Biochemist: The target is a serine kinase, or possibly one domain of it. The site mixes alanine-rich helices and aromatic side chains with amides, charges and a polar tail. How does an antibody cover the greasy parts while satisfying the polar groups beside them?

The target sequence is: MDRAELRLHLERLDAAVPALRASSPDRRHFWQAFANMAAAIESKAMTSEDAQFVGRRAEEILSWHGLESTDQSI

The starting Fv, numbered sequentially along each chain, is: VH: EVQLVESGGGLVQPDGSLRLSCAVSGYSTGSWTRWNWIRQTPGKGLEWVASVVTKRLTDYNPSVKGRITISRDGSKNTFYLQMNSLRAEDTAVYYCAKQHNDDSLNWLDVWGQGTLVTVSS VL: DIQLTQSPSSLSASVGDRVTITCRASKSISSDLGNYLNWYQQKPGRAPKLLIYAASNLQSGVPSRFSGSGSGTHFTLTISSLQPEDFATYYCQQSLLYPLTFGQGTKVEIK

Structure prediction before any mutation:
Amino acid sequence: MDRAELRLHLERLDAAVPALRASSPDRRHFWQAFANMAAAIESKAMTSEDAQFVGRRAEEILSWHGLESTDQSI
Amino acid sequence: EVQLVESGGGLVQPDGSLRLSCAVSGYSTGSWTRWNWIRQTPGKGLEWVASVVTKRLTDYNPSVKGRITISRDGSKNTFYLQMNSLRAEDTAVYYCAKQHNDDSLNWLDVWGQGTLVTVSS
Amino acid sequence: DIQLTQSPSSLSASVGDRVTITCRASKSISSDLGNYLNWYQQKPGRAPKLLIYAASNLQSGVPSRFSGSGSGTHFTLTISSLQPEDFATYYCQQSLLYPLTFGQGTKVEIK
């Protein structure tokens, strides 16, 4: 998967955050589900640089939604 | 080829402590990959113990919370299970396992060979 | 927590037999994306090995005599023609919710 395709998947993840947040029974389940989805996208990167890009963008997506991932105390 | 190798098992007295290591080769312990510890006993079978994604994102089975800490060291491509206040019921073979994700679907695609922890009575 | 119950707990079978193992979940482990049920094989003194992921997908390197099916709360693992190397314990595992949980195992023995 090239970087343009990775960006499309990350845009879908970004758009899915409100629904994922609403459907999760608690914040622990939200974090587990988000991390699994981000890891799925990251695993499709063909280069180390693209994997790092996905990793950074997943952190940014959390920040854009007002969610801190610093210590699991949300 | 991804390989996981556990170490640090052994005999320990009750209320003692032990640190298990899982060395990963052929794969980076990247920022969002989930790494798991699974333990096995004859009485309880296979039990998920803990997982780590980043140094900030850890999860624990309620049965072990407060006594067990999972962490990772990306510079050594290794993750750890620190076990404290050990009890007889913690006697098990401990496996580390890599999680593979496809969207929200996931499975444990690579396992280590296991390391035995025995808490003497 | 999602409980998984396998049946039978053990069975005796001969080489060449068709073997079916069931796994029942205490609540649905399916969604629009698929089935959150995996199967592992474990031989004595060895680590579990992934056989089938997402209920019906055969892991690379696993013989085609293994197959999986099911959805919702009911899943099956089938070995179409049992081979000597298939005598082992088989576990189902759900991956929908944490804690991840495993069935109690099904031991397949030589008759």

Structural biologist: All structures and binding outcomes here are computed, and none is measured. At the start, heavy Trp32 lies between the target's helices, heavy CDR-H2 reaches its tail, and light CDR-L3 meets its His29 and Gln32. Each trial is compared with the parent sequence, the best design so far.

Biochemist: Trial 1 is heavy Asp59→Asn/light Leu97→Met. The aspartate hydrogen-bonds to target Gln32, and the leucine packs against target His29. Does binding go down?

Structural biologist: Yes, predicted binding goes down. Both new side chains only graze the target and the hydrogen bond is gone, so either substitution could be responsible.

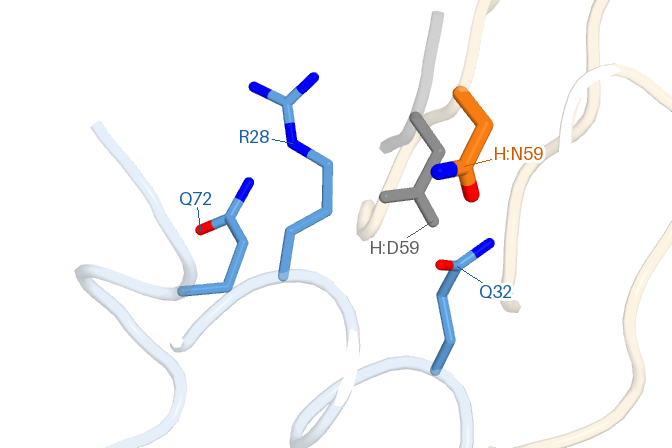
Heavy Asp59→Asn near target Arg28, Gln32 and Gln72, with the old side chain gray, the new one orange and target residues blue. Dashes in these pictures mark polar contacts in a single prediction; some don't hold up in repeat predictions, and the text doesn't count them.

Biochemist: In trial 2, heavy Arg34→Ser/Asn101→Trp, the arginine starts out hydrogen-bonded to target Asn36, and the asparagine rests on target Asn36 and Ala40. What happens to binding?

Structural biologist: It likely falls. The complex cannot be modelled reliably, so there are no new contacts to interpret.

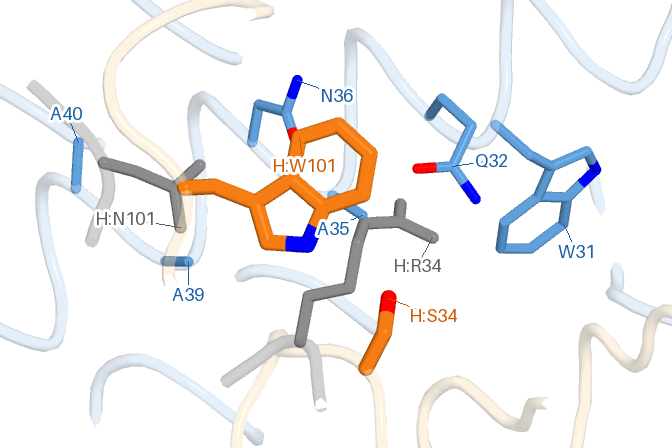
Heavy Arg34→Ser/Asn101→Trp with target Gln32, Asn36 and Ala40.

Biochemist: Trial 3, heavy Thr58→Leu/Asn101→Leu, replaces that same asparagine and a threonine with no steady target contact. Does it compromise binding?

Structural biologist: Yes, in the prediction it does. The binder's placement is again uncertain, leaving the cause open.

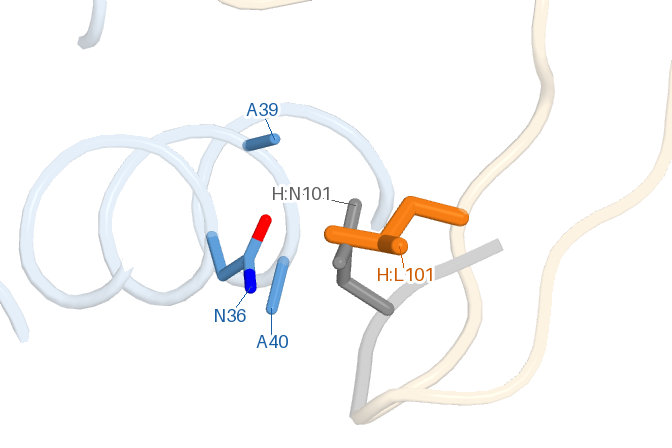
Heavy Asn101→Leu beside target Asn36, Ala39 and Ala40.

Biochemist: Trial 4 is heavy Asp59→Asn/Asn101→Thr, changing the partners of target Gln32 and of target Asn36 and Ala40. How would you classify the effect on binding?

Structural biologist: Decreased, as predicted, with no trustworthy structure. Both substitutions stay polar, so polarity alone may not suffice at one or both positions.

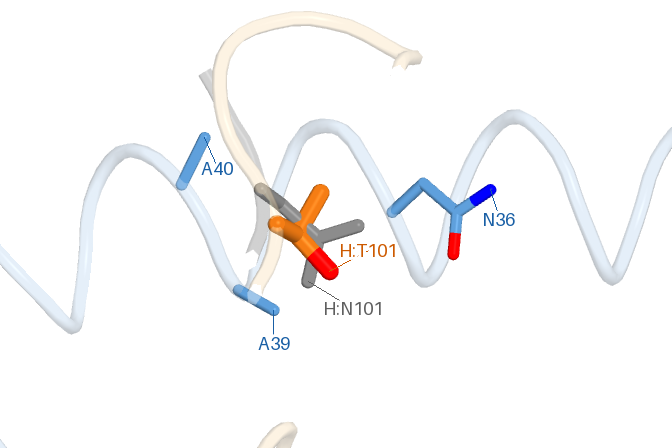
Heavy Asn101→Thr beside target Asn36, Ala39 and Ala40.

Biochemist: Trial 5 is heavy Val53→Ile/Thr58→Arg. The valine sits against target Ala35, while the threonine holds nothing. Tell me if binding is compromised.

Structural biologist: It isn't; predicted binding strengthens, and this becomes the parent sequence. Heavy Ile53 keeps the Ala35 contact, and heavy Arg58 forms a salt bridge with target Asp71. Pairing a charge on the tail plausibly helps, though the larger isoleucine may contribute too.

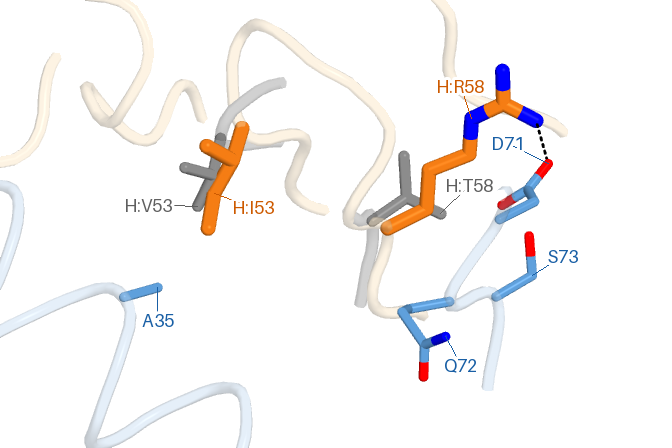
Heavy Val53→Ile/Thr58→Arg with target Ala35, Asp71 and Gln72.

Biochemist: Trial 6 is heavy Arg34→Tyr/Gln99→Met. In this parent the arginine only brushes target Gln32, Ala35 and Asn36, and the glutamine hydrogen-bonds to Asn36. Does binding drop?

Structural biologist: Yes, predicted binding drops sharply. The tyrosine skims target Trp31 and Gln32, the methionine finds no partner, and packing on target Ala40, Glu42 and Gln72 is lost elsewhere. Methionine cannot replace the amide's hydrogen bond, which may be part of the cost.

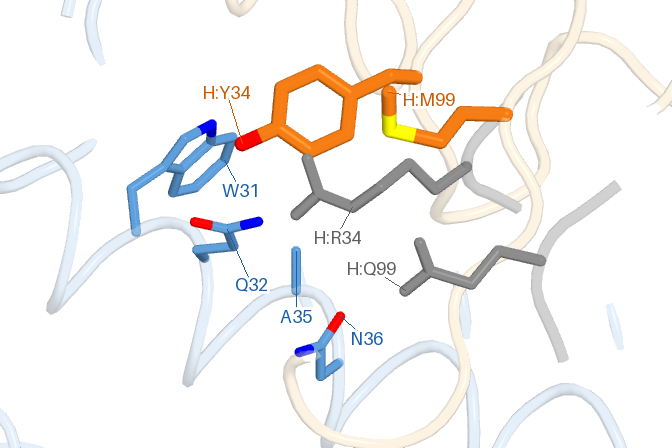
Heavy Arg34→Tyr/Gln99→Met with target Trp31, Gln32 and Asn36.

Biochemist: Trial 7, heavy Arg34→Leu/Arg56→Tyr, removes two lightly engaged arginines, the first by the target helix and the second along target Ser69 to Gln72. What happens to binding?

Structural biologist: It likely goes down. The leucine packs on target Ala35 and the tyrosine on target Glu59 and Ser69, while heavy Leu57 leaves target Gln72. Added packing may not repay the loss of positive charge near an acidic tail.

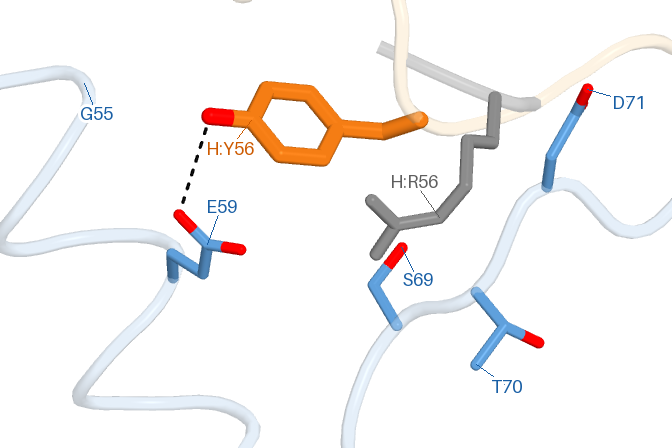
Heavy Arg56→Tyr among target Glu59, Ser69, Thr70 and Asp71.

Biochemist: Trial 8 is heavy Gly30→Val/Gln99→Glu. The glycine grazes target Glu42, and the glutamine bonds to target Asn36. Is binding compromised relative to the parent?

Structural biologist: Yes, the prediction is weaker. Neither new residue holds the target, and heavy Leu57 again loses target Gln72. Glutamate has glutamine's shape but cannot donate a hydrogen bond, which may matter beside Asn36.

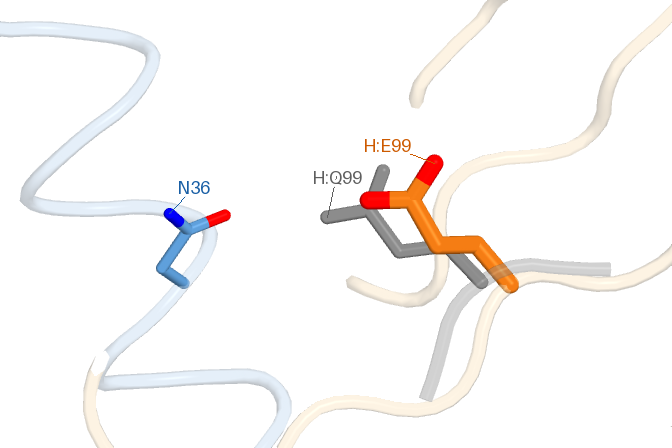
Heavy Gln99→Glu near target Asn36.

Biochemist: Trial 9, heavy Gly30→Leu/Asn101→Arg, changes that glycine near target Glu42 and the asparagine lying on target Asn36, Ala39 and Ala40. Is binding increased, decreased or unchanged?

Structural biologist: Greatly decreased, by prediction. The leucine has no stable contact. The arginine hydrogen-bonds to target Asn36 and, through backbone, to target Ser43, but heavy Gln99 loses its Asn36 bond and light Tyr98 leaves target Gln32. The long side chain may displace existing interactions, although the leucine could also be at fault.

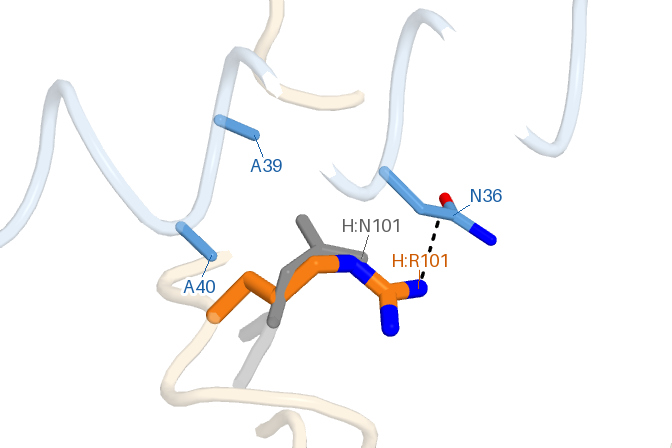
Heavy Asn101→Arg against target Asn36, Ala39 and Ala40.

Biochemist: Trial 10 is heavy Tyr60→Asn/Asp103→Gly. The tyrosine skirts target Arg28, Ser73 and Ile74, and the aspartate target Asn36, Met37 and Ala40. Tell me whether binding suffers.

Structural biologist: It does in the model. Both replacements stay peripheral, and heavy Leu57 loses target Gln72. The contacts offer little explanation.

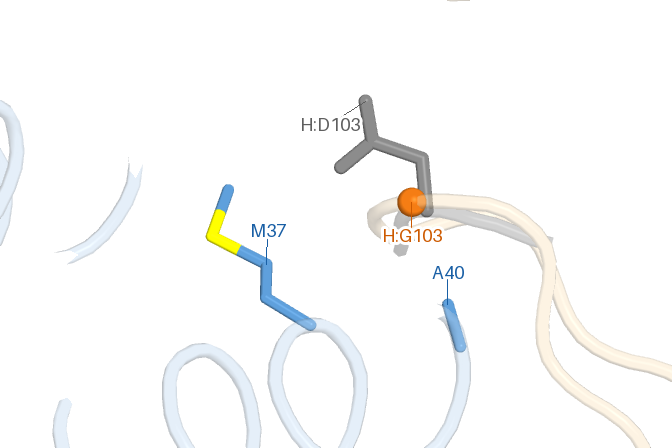
Heavy Asp103→Gly near target Met37 and Ala40.

Biochemist: Trial 11 is light Ser95→Asn/Pro99→Gln. The serine has no steady contact, and the proline just reaches target Arg28. Does binding go down?

Structural biologist: No, predicted binding goes up instead, and both substitutions join the parent sequence. Neither grips the target in this model, but light Tyr98 gains packing on target Arg28 and His29, and heavy Arg34 takes over the target Gln32 hydrogen bond from heavy Asp59. I infer that CDR-L3 settles differently.

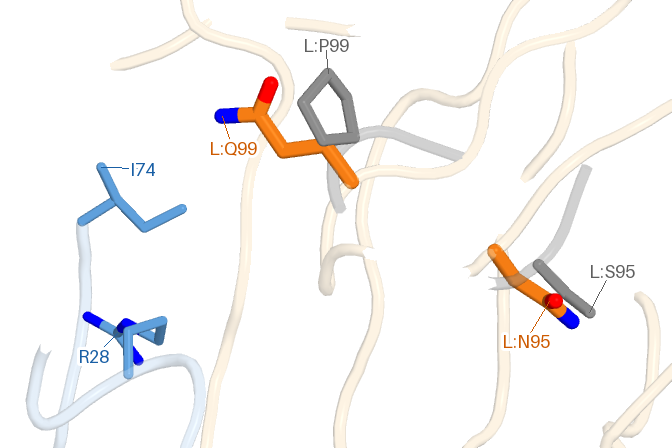
Light Ser95→Asn/Pro99→Gln with target Arg28 and Ile74.

Biochemist: Trial 12 is heavy Asn101→Trp/Asp103→Arg. The asparagine covers target Asn36, Ala39 and Ala40, with the aspartate at the edge of that patch. What becomes of binding?

Structural biologist: It likely falls a long way, and no dependable structure emerges. Crowding against the helix or the charge reversal could be the cause.

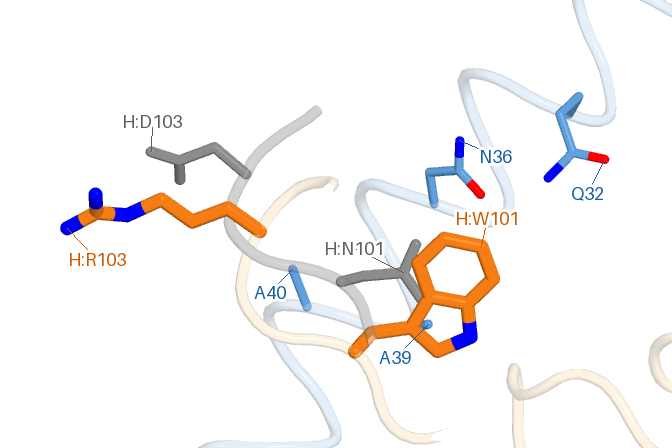
Heavy Asn101→Trp/Asp103→Arg with target Asn36, Ala39 and Ala40.

Biochemist: Trial 13, heavy Lys55→Gly/light Leu96→Gly, removes two side chains that have no steady target contact. Does that compromise binding?

Structural biologist: No, it is a large predicted improvement and becomes the parent sequence. The glycines make no stable contact either, but heavy Arg56 now hydrogen-bonds to the side chain and backbone of target Ser69, and heavy Leu57 packs on that serine. Light Tyr98 gives up packing on target Arg28. Glycine's backbone freedom may let CDR-H2 fit the tail, though the light substitution cannot be discounted.

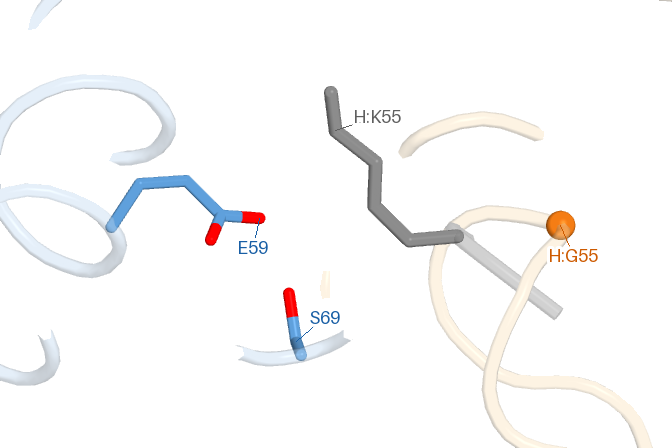
Heavy Lys55→Gly near target Glu59 and Ser69.

Biochemist: Trial 14 is heavy Leu57→Ile/light Gln99→Val. In this parent the leucine touches target Trp31, Ser69, Gln72 and Ile74, and the glutamine leans on target Arg28. How do you classify the effect?

Structural biologist: Predicted binding is decreased. The isoleucine keeps only Trp31, the valine loses Arg28, and heavy Arg56 and Arg58 lose some hold on the tail. Branching nearer the backbone may spoil the fit that leucine provides.

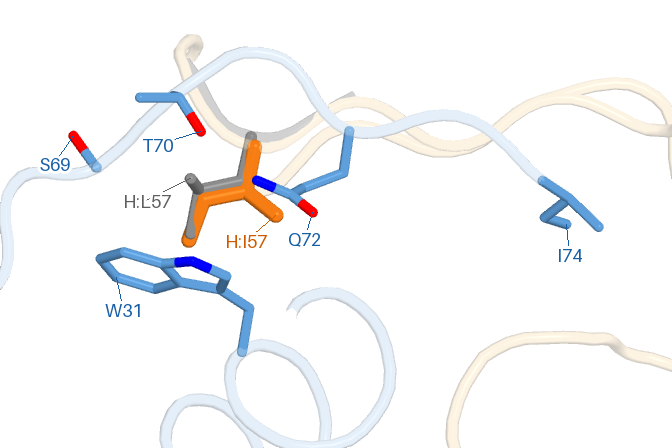
Heavy Leu57→Ile among target Trp31, Ser69, Gln72 and Ile74.

Biochemist: Trial 15 is heavy Ser31→Phe/Gln99→Tyr. The serine now grazes target Glu42, and the glutamine still bonds to target Asn36. Tell me if binding is compromised.

Structural biologist: Yes, severely in the prediction. The phenylalanine packs on target Gly55 and Arg56 and makes a backbone hydrogen bond to Glu42. However, the tyrosine misses Asn36, and CDR-H2 loses packing along the tail. Those losses apparently outweigh the new aromatic contact.

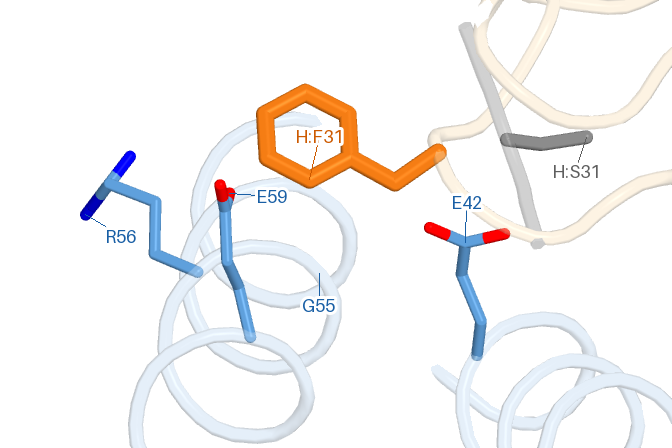
Heavy Ser31→Phe with target Glu42, Gly55 and Arg56.

Biochemist: Trial 16 is heavy Trp32→Phe/Arg56→Tyr. The tryptophan nestles among target Phe34, Leu62 and several alanines, hydrogen-bonding to target Glu42 and the Gly55 backbone. The arginine pairs with target Glu59 and bonds to target Ser69 and Gln72. Does binding go down?

Structural biologist: Yes, predicted binding goes far down. Phenylalanine keeps much of the packing but lacks the indole NH, and tyrosine lies on target Trp31, Leu62 and Ser69. The hydrogen bonds and salt bridge vanish, suggesting that this region needs polar partners as well as coverage.

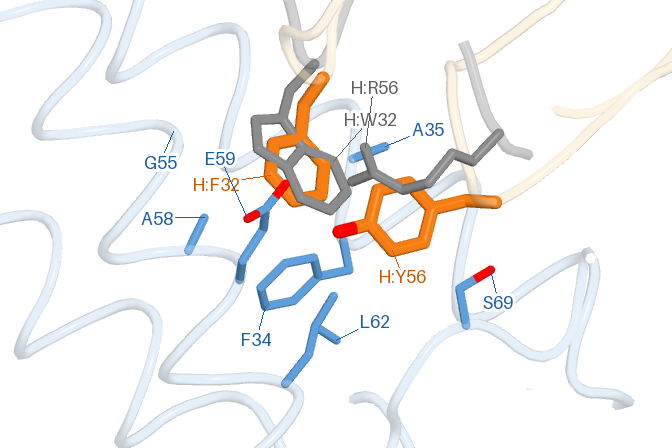
Heavy Trp32→Phe/Arg56→Tyr with target Phe34, Glu59, Leu62 and Ser69.

Biochemist: Trial 17 is heavy Asn101→Gly/light Leu33→Glu. The asparagine packs on target Asn36, Ala39 and Ala40 and makes a backbone bond with target Ser43, while the leucine has no steady contact. What happens to binding?

Structural biologist: It likely drops steeply. Glycine only brushes Asn36, glutamate scarcely reaches target His29, and heavy Arg56 loses its bonds to target Ser69. Uncovering the helix probably contributes.

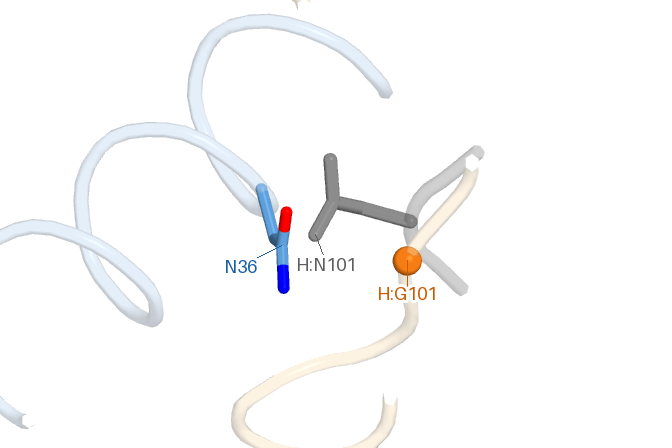
Heavy Asn101→Gly near target Asn36, with the old binder laid onto the new pose.

Biochemist: Trial 18 is heavy Arg34→His/Asp59→Glu. The arginine bonds to target Gln32 but sits close to the like charge of target Arg28. The aspartate forms a salt bridge with that Arg28 and touches target Ile74. Does this compromise binding?

Structural biologist: Yes, predicted binding is much weaker. Glutamate keeps the salt bridge and bonds to Gln32, but histidine only grazes target Asn36, and heavy Arg56 loses part of its grip on the tail. Any relief of repulsion seems too small to offset the shifted fit.

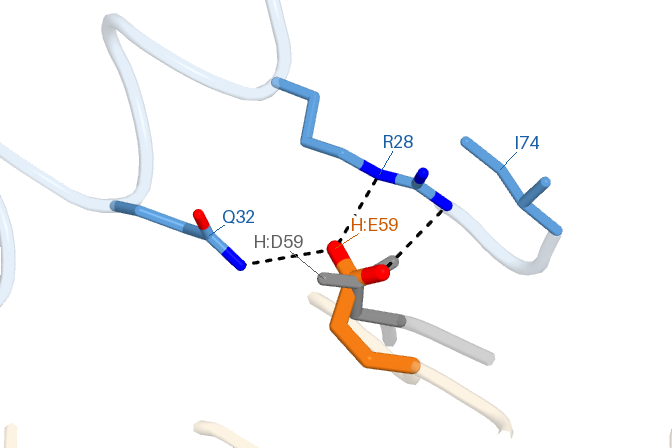
Heavy Asp59→Glu with target Arg28, Gln32 and Ile74.

Biochemist: Which design comes out best overall?

Structural biologist: The one from trial 13, carrying heavy Val53→Ile/Lys55→Gly/Thr58→Arg and light Ser95→Asn/Leu96→Gly/Pro99→Gln. Its interface is modelled with confidence, and it is predicted to bind far better than the start.

Its sequence is: VH: EVQLVESGGGLVQPDGSLRLSCAVSGYSTGSWTRWNWIRQTPGKGLEWVASVITGRLRDYNPSVKGRITISRDGSKNTFYLQMNSLRAEDTAVYYCAKQHNDDSLNWLDVWGQGTLVTVSS VL: DIQLTQSPSSLSASVGDRVTITCRASKSISSDLGNYLNWYQQKPGRAPKLLIYAASNLQSGVPSRFSGSGSGTHFTLTISSLQPEDFATYYCQQNGLYQLTFGQGTKVEIK

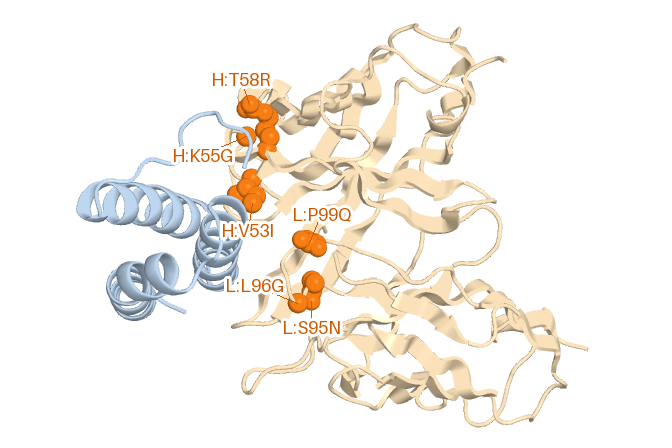
The whole final complex, with the target pale blue, the binder pale orange and side chains that differ from the start as orange spheres.

Biochemist: So what does this target want from a binder?

Structural biologist: The predictions favor a large aromatic that can donate a hydrogen bond, heavy Trp32, between the helices, with aliphatic heavy Ile53 on target Ala35. Along the tail they favor heavy Arg56 and Arg58, pairing with target Glu59 and Asp71, with Leu57 between them. Around target Asn36 they favor the amides heavy Gln99 and Asn101. Heavy Arg34 meets target Gln32, heavy Asp59 and Asp102 pair with target Arg28 and Lys44, and light Tyr98 covers target His29 and Gln32.

Since substitutions came in pairs, individual credit remains an inference. Still, the predictions favor adding a complementary charge and adjusting loop residues beside the contacts, as with the glycines at heavy 55 and light 96. They argue against trading polar contacts for bulk, and against replacing heavy Arg34, Asp59, Gln99 or Asn101, since every variant that did so is predicted to bind more weakly.